Mutations in a minibinder designed against a bacterial MPN domain-containing protein

The target was a bacterial MPN domain-containing protein, of which the sequence used may represent a single domain. The site considered here consisted mainly of helices and loops, with a mixture of hydrophobic, polar and charged side chains.

Target sequence: MEAALEIGRRFRDVEVRPDQPKIASAKDVADMLMPQMRDLKTEVFKVVYLNSNNRIIDVGNAATGTVNQAMPIVREIIHTALQKFAAAIICVHNHPSANIAPSPEDKKFTGELSAAGKLMGIKVLDHIIIGDNNYFSFTDEGLMV

Starting minibinder, 65 residues: PYFDEDGRYIDPDETPAERRRRERLYETALEFFDKAFGPNGELDLEDQEELSEELARAREAILRE

Computed backbone of the complex, before any changes:
Amino acid sequence: MEAALEIGRRFRDVEVRPDQPKIASAKDVADMLMPQMRDLKTEVFKVVYLNSNNRIIDVGNAATGTVNQAMPIVREIIHTALQKFAAAIICVHNHPSANIAPSPEDKKFTGELSAAGKLMGIKVLDHIIIGDNNYFSFTDEGLMV
Amino acid sequence: PYFDEDGRYIDPDETPAERRRRERLYETALEFFDKAFGPNGELDLEDQEELSEELARAREAILRE
Repeated sequence: MEAALEIGRRFRDVEVRPDQPKIASAKDVADMLMPQMRDLKTEVFKVVYLNSNNRIIDVGNAATGTVNQAMPIVREIIHTALQKFAAAIICVHNHPSANIAPSPEDKKFTGELSAAGKLMGIKVLDHIIIGDNNYFSFTDEGLMV
Repeated sequence: PYFDEDGRYIDPDETPAERRRRERLYETALEFFDKAFGPNGELDLEDQEELSEELARAREAILRE
């Protein structure tokens, strides 16, 4: 990130913290995570935790239950976001097949996570599926509920 | 990014009063968390709107302090 870019934005932002990445788009998240996720042989779910200024405060692996399920547990994601005082989250996972189309299970999980987030005051900004040099964004495709 | 011993985010630009208010807002949400999810971790959709309104009122009261 260029120092000139940070200086040019200071007039419009109440607070700009140059040592914390700010997320403006699905591409920002994909650029950050695709190098570490595109070659994985299994599905891995990550959650990006954001403050109220859309700056990343942490990235963590989502927990899964004891049942052999592909989807993380919504309750655990929301609980972790509350403990970290996140204002917003973005869920990210890879498809080892490189097919970035969301499955029915991906869509169901996204809806449940979004509903829980709305209830608890945590914005679920997006769900991103990482393929091989490409990605699917629920927000970009108009599918976030 | 900084976290305290409980895993809570520390914003280096917050005053102590702003941090305490943020902590109370999230502690209030945690109290409602147990009401929103049953013991199986499933969201109870029938009570969702009423719980959301109750949480919003509790959070608004904290913000007015």

Nothing was tested experimentally; all structures and effects on binding were model predictions. Each mutant was made from, and compared with, the best design up to that point, called the working design. The starting design could not be placed reliably on the target.

The first mutant combined F3Y, L30F, F33L and Q48R, and predicted binding was essentially unchanged. The mutations lay in the binder's N-terminal loop (position 3), first helix (30 and 33) and second helix (48). Like its parent, the mutant had no well-defined binding mode, so no contacts could be compared. The starting design was retained.

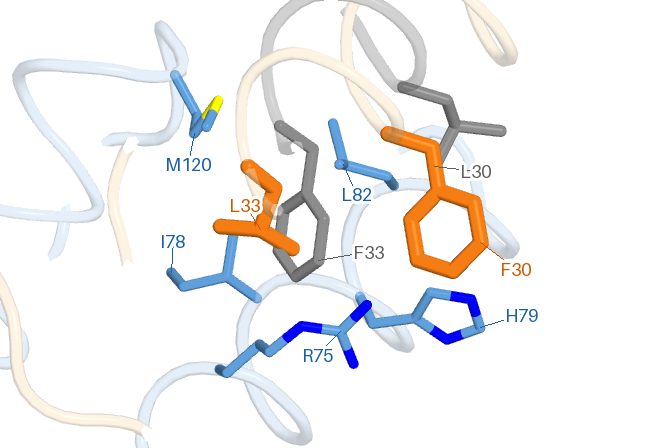
F33L and L30F near target Arg75, Ile78, His79, Leu82 and Met120, with old side chains in gray, new ones in orange and target residues in blue. The close-ups each come from a single predicted structure, whose polar contacts are dashed; the description keeps to bonds found in a majority of the models.

F33L alone was predicted to stabilize the complex greatly. The binder now adopted a well-defined position, with Leu33 of its first helix against target Arg75, Ile78, His79 and Met120. Leucine may have fitted this partly hydrophobic patch more easily than a rigid phenyl ring. Because the first mutant also contained F33L, one or more of its other mutations had apparently masked the benefit. The single mutant became the working design.

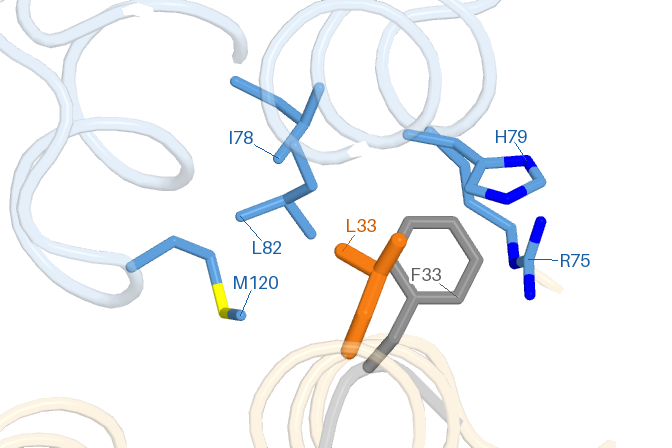
F33L, with the binders superimposed, beside target Arg75, Ile78, His79, Leu82 and Met120.

L30K left predicted binding about the same. In the first helix, both leucine and lysine rested against target His79. The hydrocarbon portion of lysine could plausibly stand in for leucine while its charge reached solvent. The mutation was not kept.

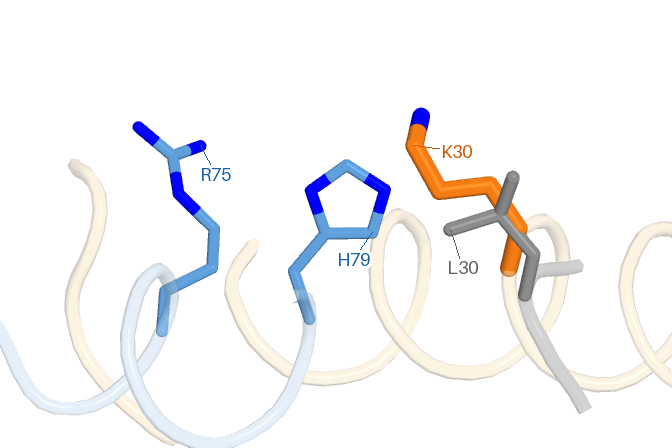
L30K with target Arg75 and His79.

With D13N, A29E, L30R and L33A together, predicted binding was again little changed. In the binder's loop, Asn13 gained a backbone hydrogen bond to target Arg12, while Glu29 and Arg30 preserved contacts with target Leu82 and His79, respectively. The short Ala33 reached only target Met120. Binder Tyr26 lost its hold on target His79, which instead formed a hydrogen bond with binder Asp34. Gains and losses may have offset each other, and the working design stayed as it was.

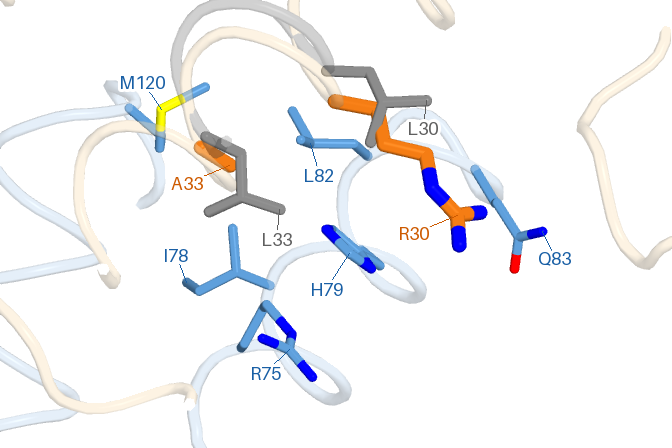
L33A and L30R with target Arg75, Ile78, His79, Leu82, Gln83 and Met120.

R8F improved predicted binding. This N-terminal loop position lay against target Gln83 both before and after, so the contacts did not explain the gain. An aromatic ring may have offered a flatter, less mobile packing surface than arginine. R8F was carried forward alongside F33L.

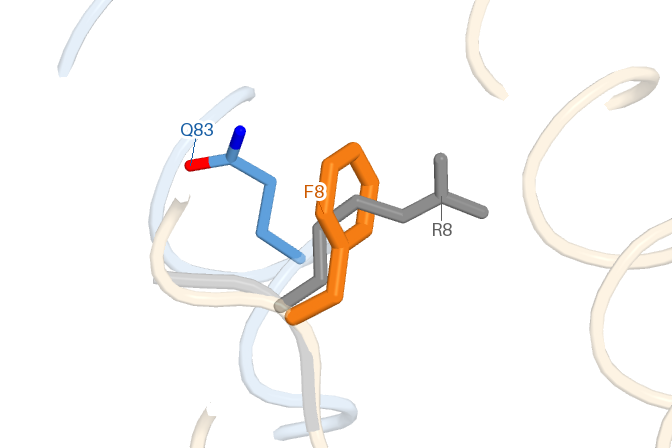
R8F beside target Gln83.

The combination of R21E, L25Y, Y26I and E42A was predicted to destabilize the complex severely, and the binder could no longer be placed with confidence. In the first helix, Leu25 had contacted target Phe11, while Tyr26 had hydrogen-bonded to target His79 and packed against His79, Leu82 and Gln83. Binder Arg21 and Glu42 had only grazed the target. Isoleucine lacks both the ring and the hydroxyl of tyrosine, making Y26I a plausible contributor, although its effect was not isolated. The mutant was discarded.

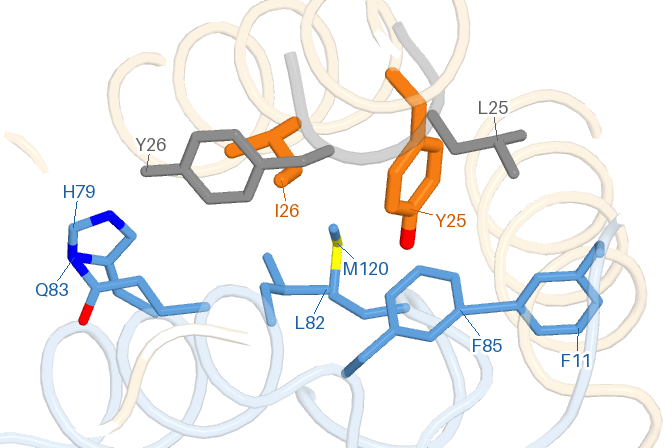
Y26I and L25Y, with the binders superimposed, near target Phe11, His79, Leu82, Gln83, Phe85 and Met120.

L45R sharply reduced predicted binding and was not adopted. Leu45, in the loop between the binder's helices, had made marginal contact with target Ala115, whereas arginine found no lasting partner. Packing of binder Leu43 against target Glu112, and of binder Pro1 against target Ile57, also disappeared. The direct loss was small, so the penalty may have arisen from wider adjustments in the loops.

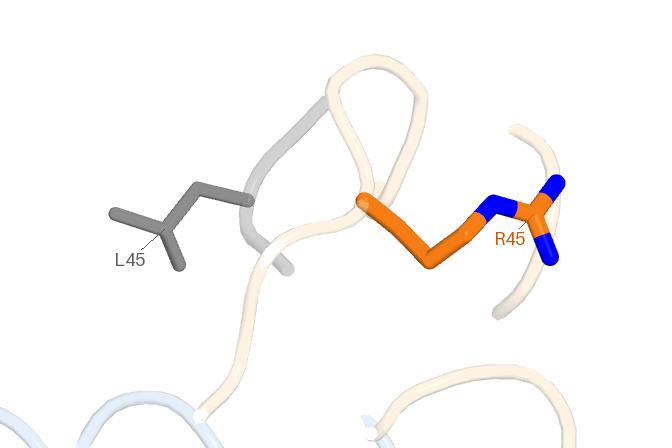
L45R, with the binders superimposed and no target residue near enough to be drawn.

Predicted binding was also much reduced by E42K. Glu42, in the same loop, had only brushed target Glu112, and lysine made no persistent contact. A positive charge near a target glutamate might seem attractive, but no salt bridge formed. The contacts did not account for so large an effect, and Glu42 was retained.

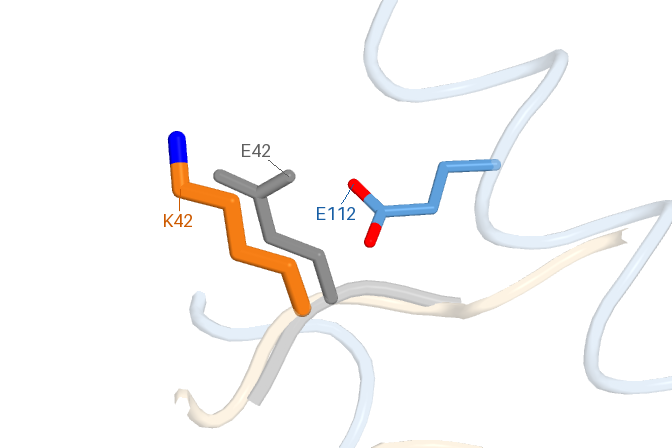
E42K with target Glu112.

A mutant carrying D6N, P12E, L43V and E65Q was predicted to destabilize the complex strongly. Binder Leu43 had made a backbone hydrogen bond to target Glu112 and packed against Glu112, Ala115 and Ala116; the shorter, beta-branched valine kept only the Ala116 contact. Binder Asn6 preserved a backbone hydrogen bond to target Gln83, and loop positions 12 and 65 remained without a regular partner. Reduced reach at position 43 was a reasonable but unproven explanation. None of these mutations was kept.

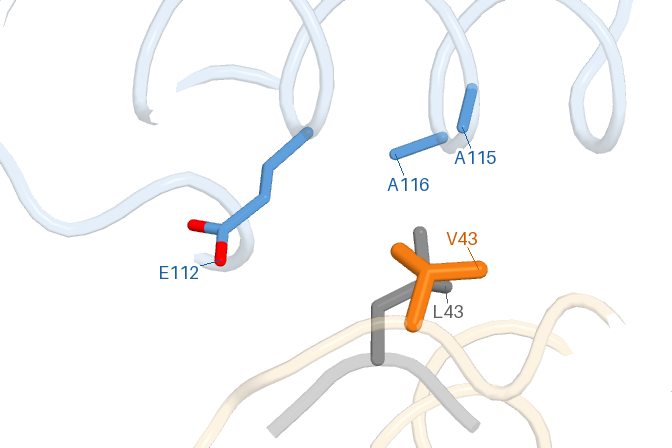
L43V with target Glu112, Ala115 and Ala116.

Introducing Y9W, R21E, L55F and R64I greatly reduced predicted binding. Binder Tyr9 had rested on target Val14, Lys84 and Phe85, with a main-chain hydrogen bond to the backbone of Gln83. The bulkier tryptophan lost that bond and the Lys84 contact, suggesting a poorer fit of the loop. Binder Glu21 gained a salt bridge with target Arg10, Phe55 still met target Met120, and position 64 stayed out of contact. The new ion pair evidently did not offset the combined cost, and the mutant was dropped.

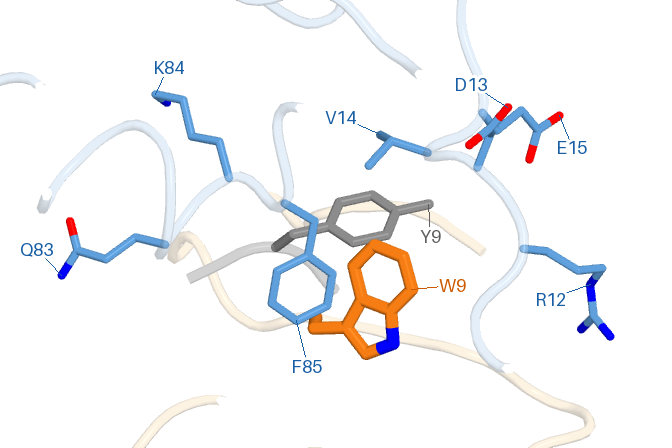
Y9W among target Arg12, Asp13, Val14, Glu15, Gln83, Lys84 and Phe85.

E18Y, R22I, E42K and S52M together reduced predicted binding. Position 22 in the first helix lost its contact with target Phe85, and positions 18 and 42 had no consistent partner. In the second helix, Met52 still touched target Leu119 but, lacking serine's hydroxyl, gave up the hydrogen bond to its backbone. The binder also shifted, bringing its Phe8 against target Lys118 and Gly121. No single mutation could be held responsible, and the set was not retained.

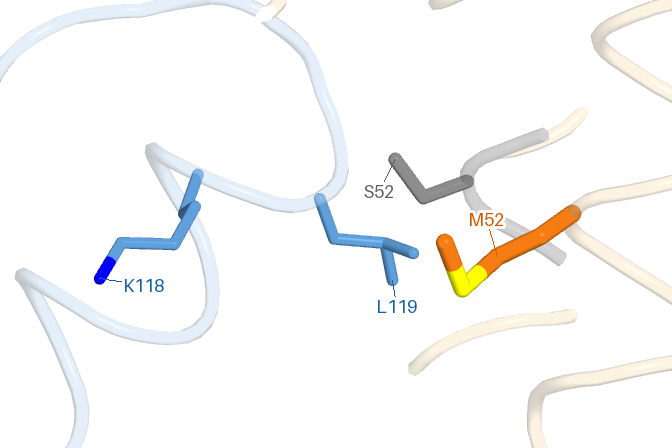
S52M beside target Lys118 and Leu119.

The set D6N, A29E, K35L and L45R was predicted to stabilize the complex. Binder Asn6 kept the backbone hydrogen bond to target Gln83, Glu29 lay against target Leu82 as alanine had, and neither Leu35 nor Arg45 engaged the target consistently. Elsewhere, binder Asp13 gained a backbone hydrogen bond to target Arg12 and binder Arg21 met target Phe11, while some contacts with target Glu112 and Ala115 were lost. These changes did not clearly explain the gain. L45R had been very unfavorable alone, so its cost was apparently relieved or outweighed here. All four mutations entered the working design.

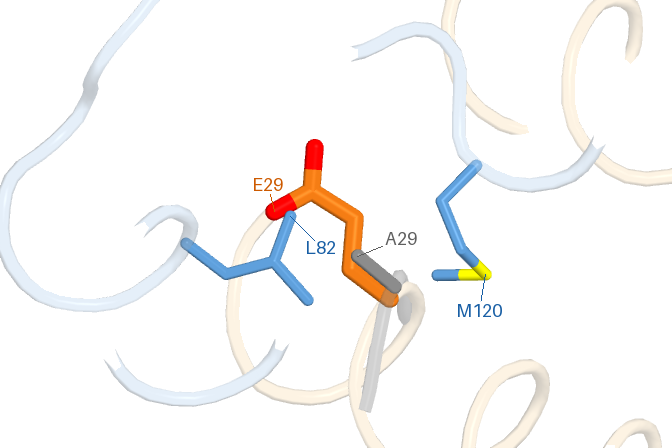
A29E with target Leu82 and Met120.

L55V was predicted to destabilize the complex and was set aside. Both side chains contacted target Met120 from the second helix. Binder Phe32 now also touched that methionine, while binder Asn6 lost its hydrogen bond to target Gln83. Valine is shorter than leucine and less favorable in a helix, either of which could have loosened the fit.

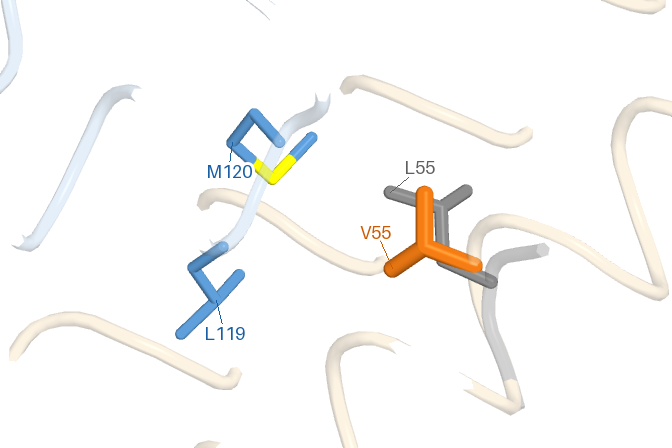
L55V with target Leu119 and Met120.

L33K caused a large reduction in predicted binding. Leucine had been surrounded by target Arg75, Ile78, His79 and Met120, whereas the lysine mutant had no reliable placement. Burying a positive charge among hydrophobic groups and beside an arginine was probably costly. Since alanine had been tolerated here in combination with other mutations, charge seemed a greater problem than lost packing. Leu33 was kept.

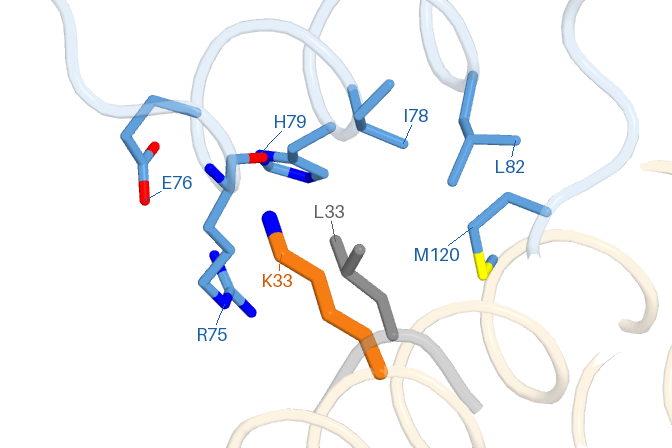
L33K, with the binders superimposed, near target Arg75, Glu76, Ile78, His79, Leu82 and Met120.

With R22S, predicted binding was reduced. Serine in the first helix still contacted target Phe11 and Phe85, but probably covered their rings less fully than arginine, with its long chain and flat guanidinium group. The binder's loop contacts also changed: Tyr9 gained a hydrogen bond to the backbone of target Glu15, while Asp13 lost its bond to target Arg12. The working design retained Arg22.

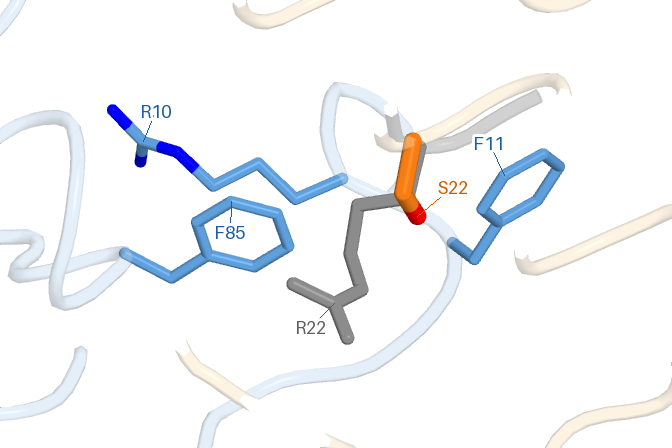
R22S with target Arg10, Phe11 and Phe85.

I62Y was predicted to destabilize the complex greatly and was rejected. Near the end of the second helix, isoleucine had lightly touched target Phe11, whereas tyrosine grazed Phe85. Binder Asp11 and Asp13 lost their polar interactions with target Arg12, and binder Arg21 no longer packed against target Phe11. The larger ring may have disturbed this neighborhood without adding useful contact.

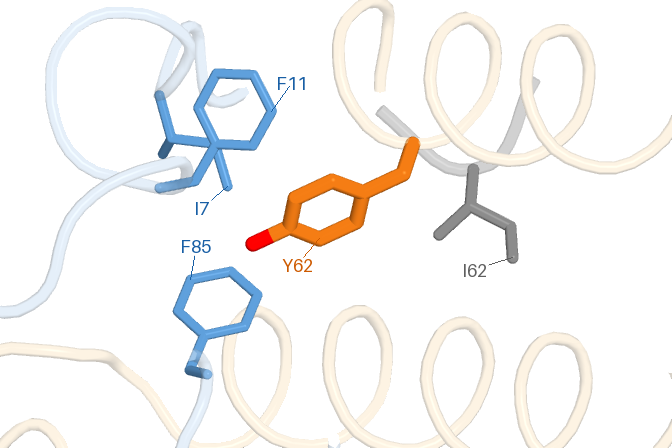
I62Y with target Ile7, Phe11 and Phe85.

The best design overall carried D6N, R8F, A29E, F33L, K35L and L45R. Its predicted binding was greatly improved over the start, and its interface was modelled with confidence.

Final sequence: PYFDENGFYIDPDETPAERRRRERLYETELEFLDLAFGPNGELDREDQEELSEELARAREAILRE

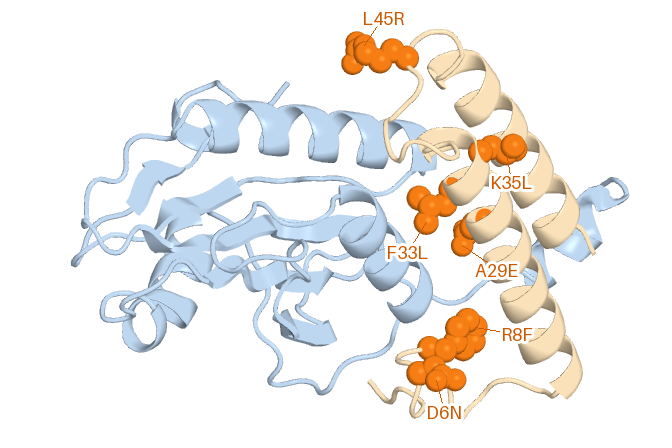
The whole final complex, with the target in pale blue, the binder in pale orange and side chains that differ from the start as orange spheres.

Taken together, the predictions favored a medium-sized aliphatic side chain at binder position 33, facing target Arg75, Ile78, His79 and Met120; leucine far outperformed phenylalanine and lysine. Single mutations also supported phenylalanine over arginine at 8, arginine over serine at 22, and leucine over valine at 55. Other preferences rested on combined mutations and modelled contacts: tyrosines at 9 and 26 for packing and hydrogen bonding around target His79 to Phe85, leucine at 25 against target Phe11, leucine at 43 against target Ala115 and Ala116, and a small hydrogen-bond donor at 52 for the backbone of target Leu119. In the final model, binder Phe37 added hydrophobic packing, and acidic binder residues paired with target arginines, Asp11 and Glu18 with Arg12 and Asp34 with Arg75.

The predictions argued against a positive charge at binder positions 33 or 42, tyrosine at 62, and shorter side chains at 22 or 55. They tolerated lysine at 30, but accepted arginine at 45 only alongside other mutations.